A tryptophan stands out at the site we are looking at, one of several greasy side chains on the target's strands, with a cluster of charged residues nearby. The target is a DUF402 domain-containing protein from Actinomycetes, and the binder is a nanobody. Everything I say about structures and binding comes from computed predictions, with nothing measured.

Here is the target: MAPPTTTLLRYLYPDGRVQAALPLRMVEAPAGVVAGWLSSGSEIAYWATTEGEDPRAVPLDSRFHQHLTTAQRAWTGGSVLRVIPLAEPWQVLHFWNADGTFAGWYVNLESEKRRDRLGLVAVDWHLDVLISADFEAEWKDEDEAAAAVKTEYLRDEDLDHARRTGEAIMADPRSFIDALGRWDVTHSPAVSEPALTLPVGWDVL

And here is the starting nanobody: QVQLVESGGGLVQVGGSLRLSCVVSGSYFFDADMGWYRQAPGKRREMVADITRGGTTKYAGSVKGRFTISRDNAKKTSYLQMNNVKPEDTGVYYCRLVYYVIYWGQGTQVTVSS

Modelled complex:
């Protein structure tokens, strides 16, 4: 029985540079699924303007025209459980409120994952589905996804795939979550988990 | 973690104006959509106005042309400007933040007096 391990989830820019790097503390998961915690306070890398700011602070009209880089920062949210079926065009983030109650699911629509020397690599499709704890679903970032395609930052076929995937999920969110598994019931954030750090070479594929 | 602090509610005369504010604490404001919902006694909570992080706005038909939602990203604040208020605008107004999950403020009372 191996001790708990960490892995690195990375997202790529269209030109192949690293857009984001998120260390995860792995938990037991079925074959074909990677599951892990991004602990509060962990060192991450995330897309940034040349000034180091969140690109989403830039107006949508100009966001995807600017030169983007990648900056290290601390994950300042609460601990998040990511459940990542490798062959699916999505993963599911699980969030809890500060009082320990389950807050909801965030479905990130993204490419199938590829394994590499540090962990997993994917391409974010900039469109998401929120599912509340009472199984009500809604889109997130539709205007941003459209802007990304308009500027050729995101391929049209990838957005079409994301839309079809999200529509299927939203047609029956409860069945989707049931098929994923009830990780929201069987897991909870630990009170005190060590923050993770980025491995050497996180910025090189 | 994320906290929403509403202000600006109170008593306002029919035809008057009121501005609601919602200050967001935490580092997620830039990724978040903001909104204002309201609930009158005996009714469901209903959408009043939404603004995406990209600035796209949406309004309930009953308030379109009278209310304006805006956001100030530097101040991490969402505003609802309420003009030409009517008695049916009376209710508790809730700030809504949509990030990875949905967060609600505690609500601020708006009462339109004739």
């Amino acid at each position: 029985m191996a001790p708990p391990t960490t892995t690195l989830l990375r997202y790529l820019y269209p030109d192949g540079r690293v857009q984001a790097a998120l260390p995860l503390r792995m938990v037991e998961a079925p074959a074909g699924v990677v599951a892990g915690w991004l602990s509060s306070g962990s060192e991450i890398a995330y897309w940034a303007t040349t000034e180091g700011e969140d690109p989403r602070a830039v107006p949508l009209d100009s966001r995807f025209h600017q030169h983007l880089t990648t900056a290290q920062r601390a994950w300042t949210g609460g601990s998040v459980l990511r459940v990542i079926p490798l062959a699916e065009p999505w993963q599911v983030l699980h969030f809890w409120n500060a009082d320990g109650t389950f807050a909801g699911w965030y479905v990130n629509l993204e490419s199938e994952k590829r394994r590499d020397r540090l962990g997993l690599v994917a391409v974010d499709w900039h469109l998401d589905v929120l599912i509340s704890a009472d199984f009500e679903a809604e889109w997130k970032d539709e205007d941003e996804a459209a802007a990304a395609v308009k500027t050729e930052y995101l391929r049209d076929e990838d957005l079409d795939h994301a839309r079809r995937t999200g529509e299927a999920i939203m047609a029956d969110p409860r069945s989707f979550i049931d098929a994923l598994g009830r990780w929201d019931v069987t897991h909870s954030p630990a009170v005190s988990e060590p923050a993770l750090t980025l491995p050497v070479g996180w910025d090189v594929l | 973690q994320v906290q929403l602090v509403e202000s600006g509610g109170g008593l306002v005369q029919v035809g008057g104006s009121l501005r609601l504010s919602c200050v967001v604490s935490g580092s997620y404001f830039f990724d978040a959509d903001m909104g204002w919902y309201r609930q009158a006694p005996g009714k469901r909570r209903e959408m009043v106005a939404d603004i995406t992080r990209g600035g796209t706005t949406k309004y309930a038909g009953s308030v379109k042309g009278r209310f304006t939602i805006s956001r100030d990203n530097a101040k991490k604040t969402s505003y609802l400007q309420m003009n030409n208020v009517k008695p049916e605008d009376t209710g508790v107004y809730y700030c809504r933040l949509v990030y990875y999950v949905i967060y609600w403020g505690q609500g601020t009372q708006v009462t339109v007096s004739s």

Numbering is sequential along each chain, with no antibody scheme. The binder's CDR3 lies on the greasy patch around the target's Trp75 and Phe95, CDR2 faces the charged cluster around Asp143, and CDR1 reaches Asp54 and Ala57.

We begin with Phe30Ser in CDR1, where the phenylalanine rests on the target's Asp54 and Ala57. The predicted affinity about equals that of the starting design, which we keep. Serine makes no lasting contact, and CDR2 loses its hydrogen bonds to the target's Asp143, while the binder's Ile102 picks up Leu130. The ring seems dispensable.

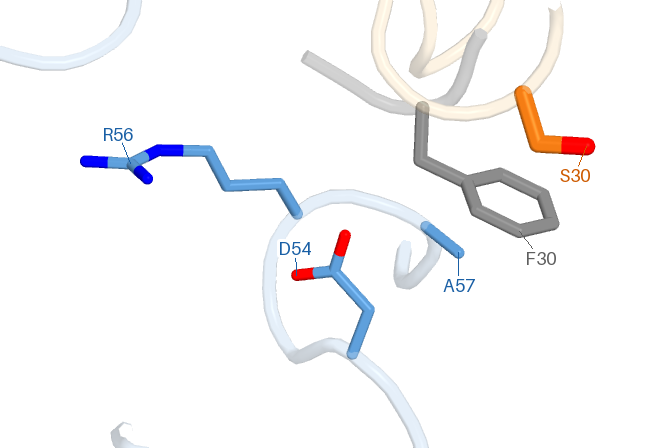
Phe30Ser near the target's Asp54, Arg56 and Ala57, with the old side chain gray, the new one orange and target residues blue. Only one of the repeated predictions is pictured each time, with dashes for its possible hydrogen bonds; the text goes by what most predictions agree on, which may be fewer bonds.

Next is Ala32Ser/Tyr99Trp. Ala32, in CDR1, has no stable contact, and Tyr99, in CDR3, only grazes the target's Tyr106, Leu130 and Lys140. This binder is predicted to stick better than the starting design, so both replacements go forward. Ser32 still makes no contact, but Trp99 settles against the target's Trp75 and Phe95. Its larger ring plausibly covers more greasy surface, though this pair cannot separate the two effects.

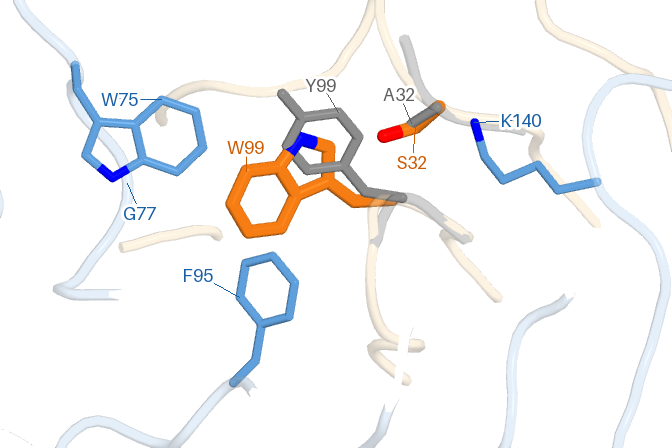
Ala32Ser/Tyr99Trp, with the target's Trp75, Gly77, Phe95 and Lys140.

Now consider Gly54Thr/Tyr100Thr. Gly54, in CDR2, brushes the target's Leu60 and Asp143, while Tyr100 lies against Leu93, Phe95 and Tyr106. Binding is likely far looser than for the best design so far. No reliable pose emerges. I suspect threonine is too small to stand in for the tyrosine ring, but position 54 could contribute too.

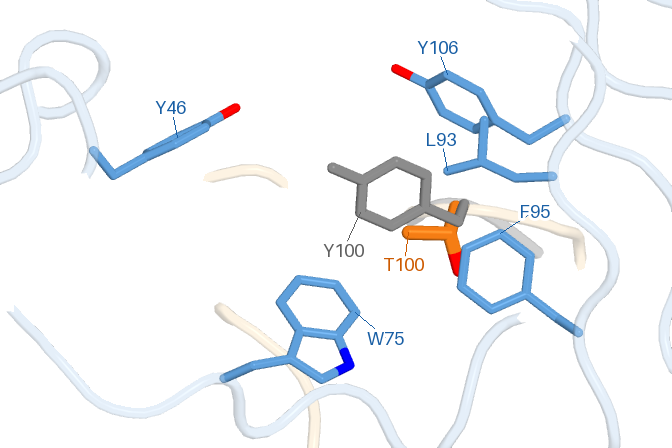
Tyr100Thr among the target's Tyr46, Trp75, Leu93, Phe95 and Tyr106.

Thr52Asn/Arg53Thr alters CDR2, where Thr52 hydrogen-bonds to the target's Asp143, and Arg53 lies along Arg56 and forms salt bridges with Asp141 and Glu144. This variant probably binds worse, by the prediction. Asn52 keeps the hydrogen bond, but Thr53 makes no salt bridges, and the binder's Thr56 lets go of Asp143. Losing the positive charge beside those acids is a plausible cause.

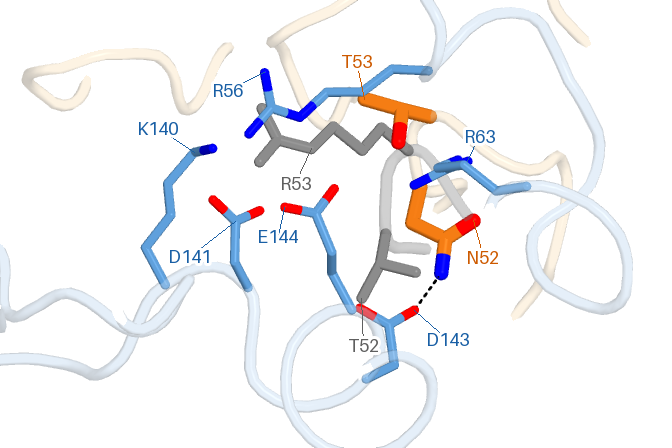
Thr52Asn/Arg53Thr, with the target's Arg56, Arg63, Lys140, Asp141, Asp143 and Glu144.

Phe30Ala removes the ring that now leans on the target's Ala57. In this model, it appears to leave the binder no better or worse, and Phe30 stays. Alanine finds no steady partner, which again suggests that this packing contributes little.

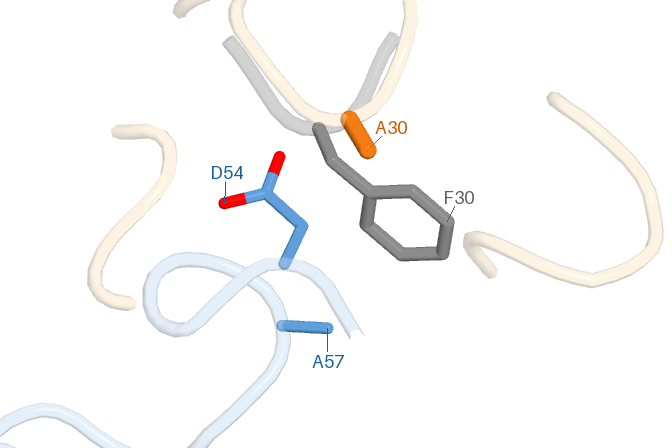
Phe30Ala beside the target's Asp54 and Ala57.

Gly54Ser/Trp99Tyr replaces the glycine skimming the target's Leu60 and Asp143, and the tryptophan on Trp75 and Phe95. The modelled variant may well bind as tightly as the best design so far, and we keep neither replacement. Ser54 meets Leu60 and hydrogen-bonds to Glu144, while Tyr99 gives up the aromatic packing. A gain and a loss may be cancelling.

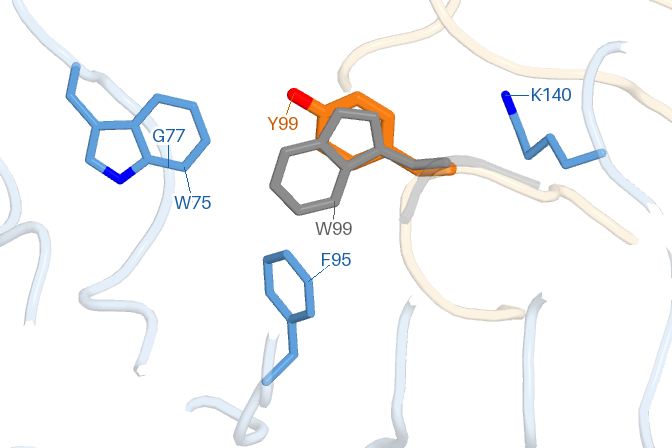
Trp99Tyr, with the target's Trp75, Gly77, Phe95 and Lys140.

In Phe30Arg/Val101Ala, we replace the ring on the target's Ala57 and a CDR3 valine that sits against Phe95 and Ala103. The predicted affinity trails that of the best design so far by a wide margin. Arg30 hardly reaches the target, and Ala101 keeps Ala103 but loses Phe95. Since position 30 tolerates small residues, I lean toward the shortened valine as the cause, although arginine could carry its own penalty.

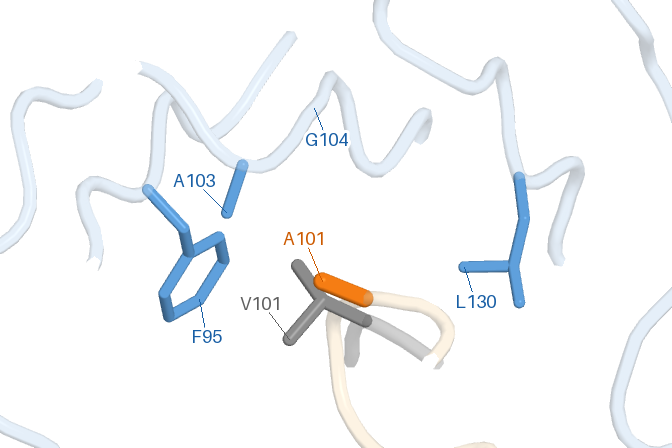
Val101Ala, with the target's Phe95, Ala103, Gly104 and Leu130.

Now take Gly54Ser by itself, where glycine just skirts the target's Leu60 and Asp143. This binder is expected to stick better than the best design so far, and it takes over. Serine nestles against Leu60 and hydrogen-bonds to Arg63 and Glu144. A small hydroxyl, able to donate and accept, seems well suited between opposite charges. The result also suggests that removing Trp99 masked this gain earlier.

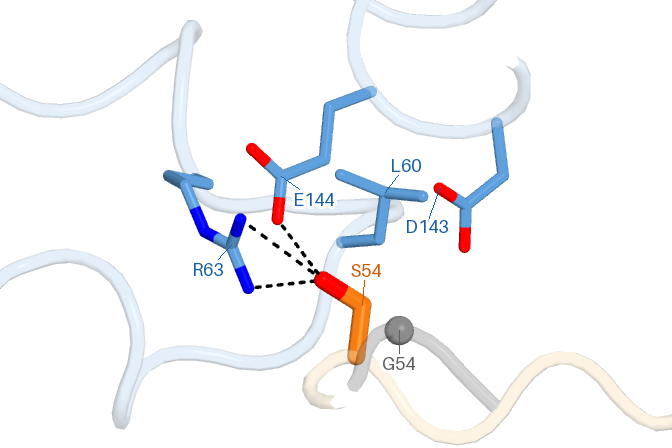
Gly54Ser among the target's Leu60, Arg63, Asp143 and Glu144.

Met34Ile/Thr57Ile changes a CDR1 residue and a CDR2 residue, neither in steady contact with the target. The prediction is for likely tighter binding, so we carry both forward. The isoleucines make no lasting contact either. Elsewhere, Phe30 gains the target's Asp54 and Arg56, and Val101 loses Gly104. These contacts do not clearly explain the improvement, which may come from how the loops are supported.

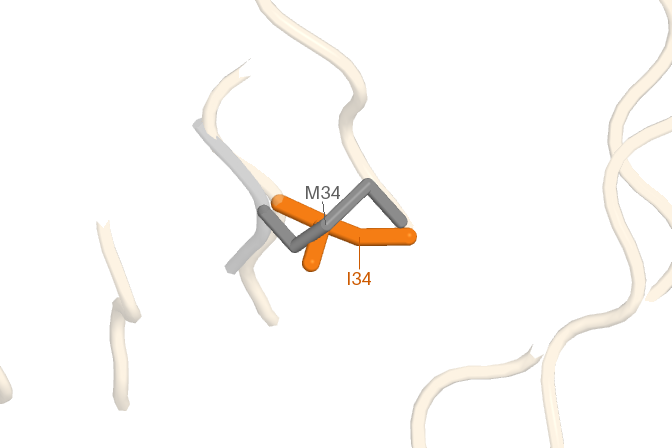
Met34Ile, with no target residue close enough to be drawn.

Arg53Lys/Val98Phe replaces the arginine bridging the target's Asp141 and Glu144, and a CDR3 valine resting on Lys140. This variant probably binds far worse, according to the model. The pose shifts: Lys53 keeps Asp141 but loses Glu144, Thr52 leaves Asp143, and Phe98 presses on Leu130 and Lys140. Lysine may be unable to span both acids, or the ring may push the binder out of place.

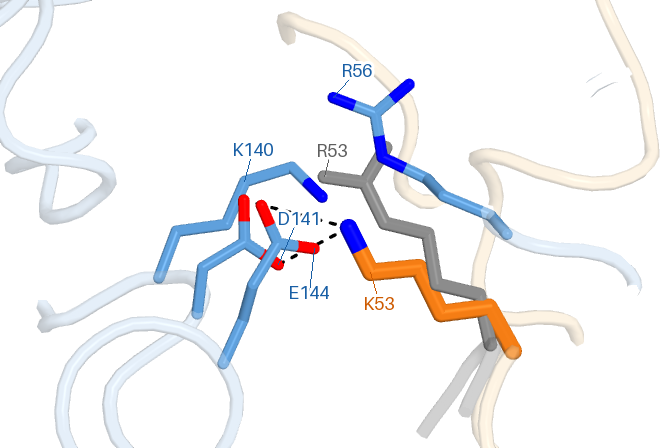
Arg53Lys, with the target's Arg56, Lys140, Asp141 and Glu144.

Val98Ala trims that same valine on the target's Lys140. In this model, binding appears essentially unchanged, and we retain valine. Alanine only brushes Leu130 and Lys140, while the binder's Asp33 now packs against Lys140, perhaps compensating.

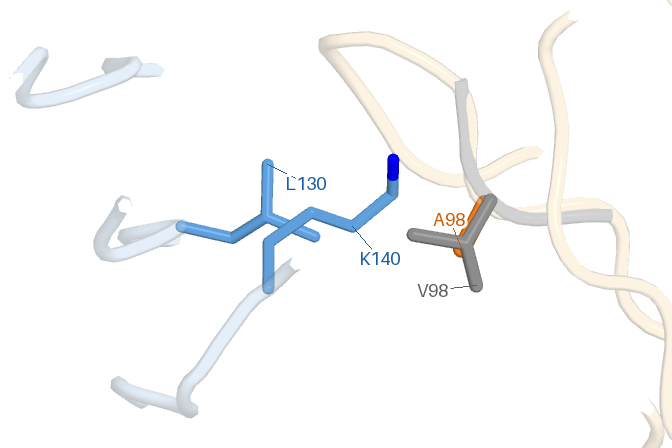
Val98Ala beside the target's Leu130 and Lys140.

Ser54Arg replaces the serine that touches the target's Leu60 and bonds to Arg63 and Glu144. Taken alone, it may well bind far less tightly, the prediction says. Yet the arginine forms salt bridges with Asp141, Asp143 and Glu144. It also sits against the target's positive Arg63, and Thr52 loses its packing on Asp143. Crowding and repulsion apparently outweigh the new bridges.

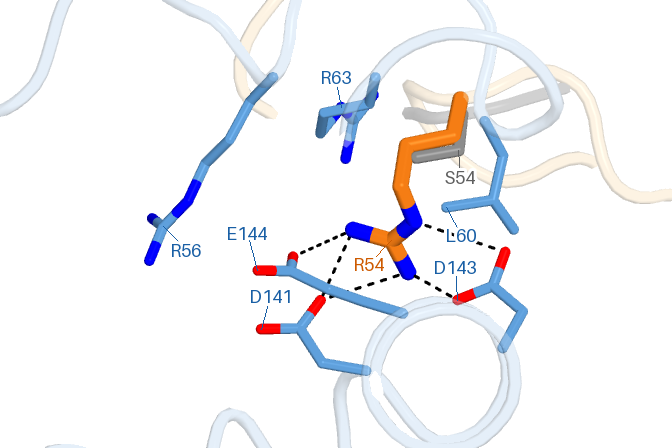
Ser54Arg among the target's Arg56, Leu60, Arg63, Asp141, Asp143 and Glu144.

Asp31Ser/Arg96Leu removes two charges: CDR1's Asp31, near the target's like-charged Asp54, and CDR3's Arg96, paired with Glu138. The computed affinity falls far below that of the best design so far, with no dependable pose. Removing a repulsion should be harmless or helpful, so the lost salt bridge is my suspect.

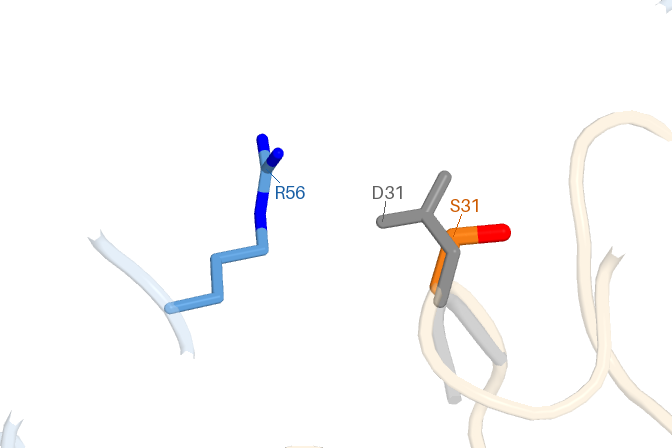
Asp31Ser laid onto the earlier design's pose, near the target's Arg56.

Arg96Leu/Val101Gln replaces that partner of the target's Glu138 along with the valine on Phe95 and Ala103. This binder is predicted to stick far worse, and its placement is uncertain. Arg96Leu is common to this variant and the previous one, which strengthens my suspicion, but a polar glutamine on a greasy surface could also be costly.

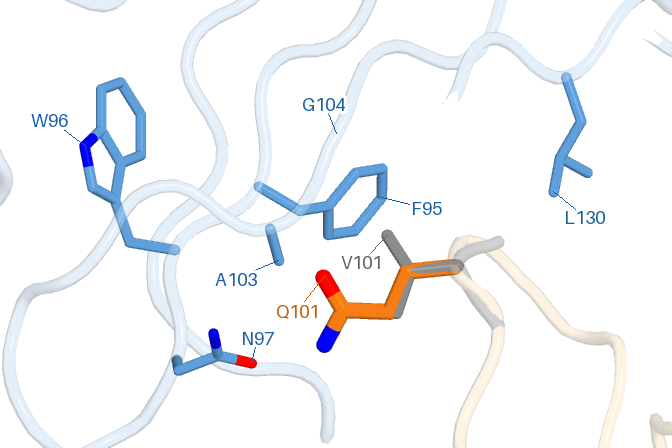
Val101Gln laid onto the earlier design's pose, with the target's Phe95, Trp96, Asn97, Ala103, Gly104 and Leu130.

Val101Trp changes only the valine against the target's Phe95 and Ala103. Binding is predicted to be far looser, and the model cannot settle on a pose. The space probably fits a compact hydrophobic side chain and cannot hold an indole.

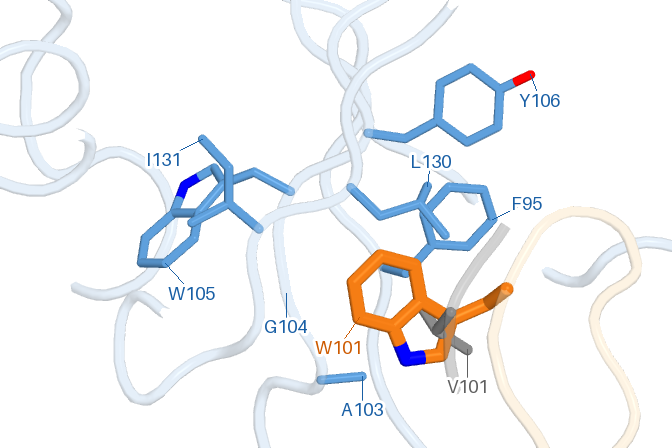
Val101Trp, with the target's Phe95, Ala103, Gly104, Trp105, Tyr106, Leu130 and Ile131.

The best design overall carries Ala32Ser/Met34Ile/Gly54Ser/Thr57Ile/Tyr99Trp. It is predicted to bind far better than the start, with a confidently modelled interface.

Here is its sequence: QVQLVESGGGLVQVGGSLRLSCVVSGSYFFDSDIGWYRQAPGKRREMVADITRSGTIKYAGSVKGRFTISRDNAKKTSYLQMNNVKPEDTGVYYCRLVWYVIYWGQGTQVTVSS

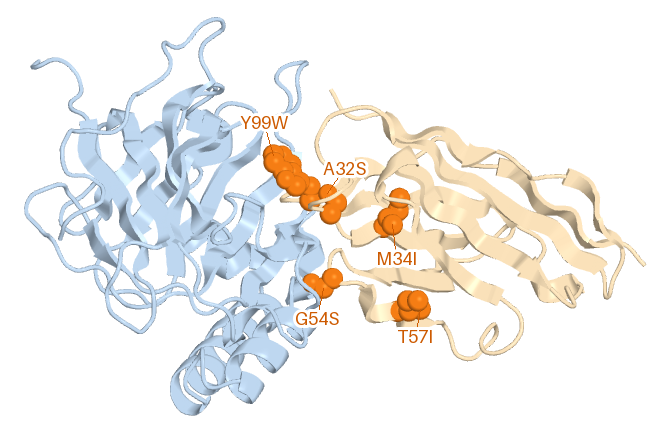
The final complex, with the target pale blue, the binder pale orange and side chains that differ from the start as orange spheres.

So what does this target want? On the greasy patch around its Trp75 and Phe95, the predictions favor the binder's Trp99, a compact valine at 101 and, less directly, the ring of Tyr100. At the charged cluster, they favor a small hydroxyl at binder position 54. They also support keeping Arg53 for the target's Asp141 and Glu144, and Arg96 for Glu138, although neither arginine is tested alone. Isoleucines at binder positions 34 and 57 help as a pair, and positions 30 and 98 tolerate smaller residues. The predictions argue against arginine at 54 and tryptophan at 101 and, more tentatively, against a ring at 98 or a smaller or polar side chain at 101.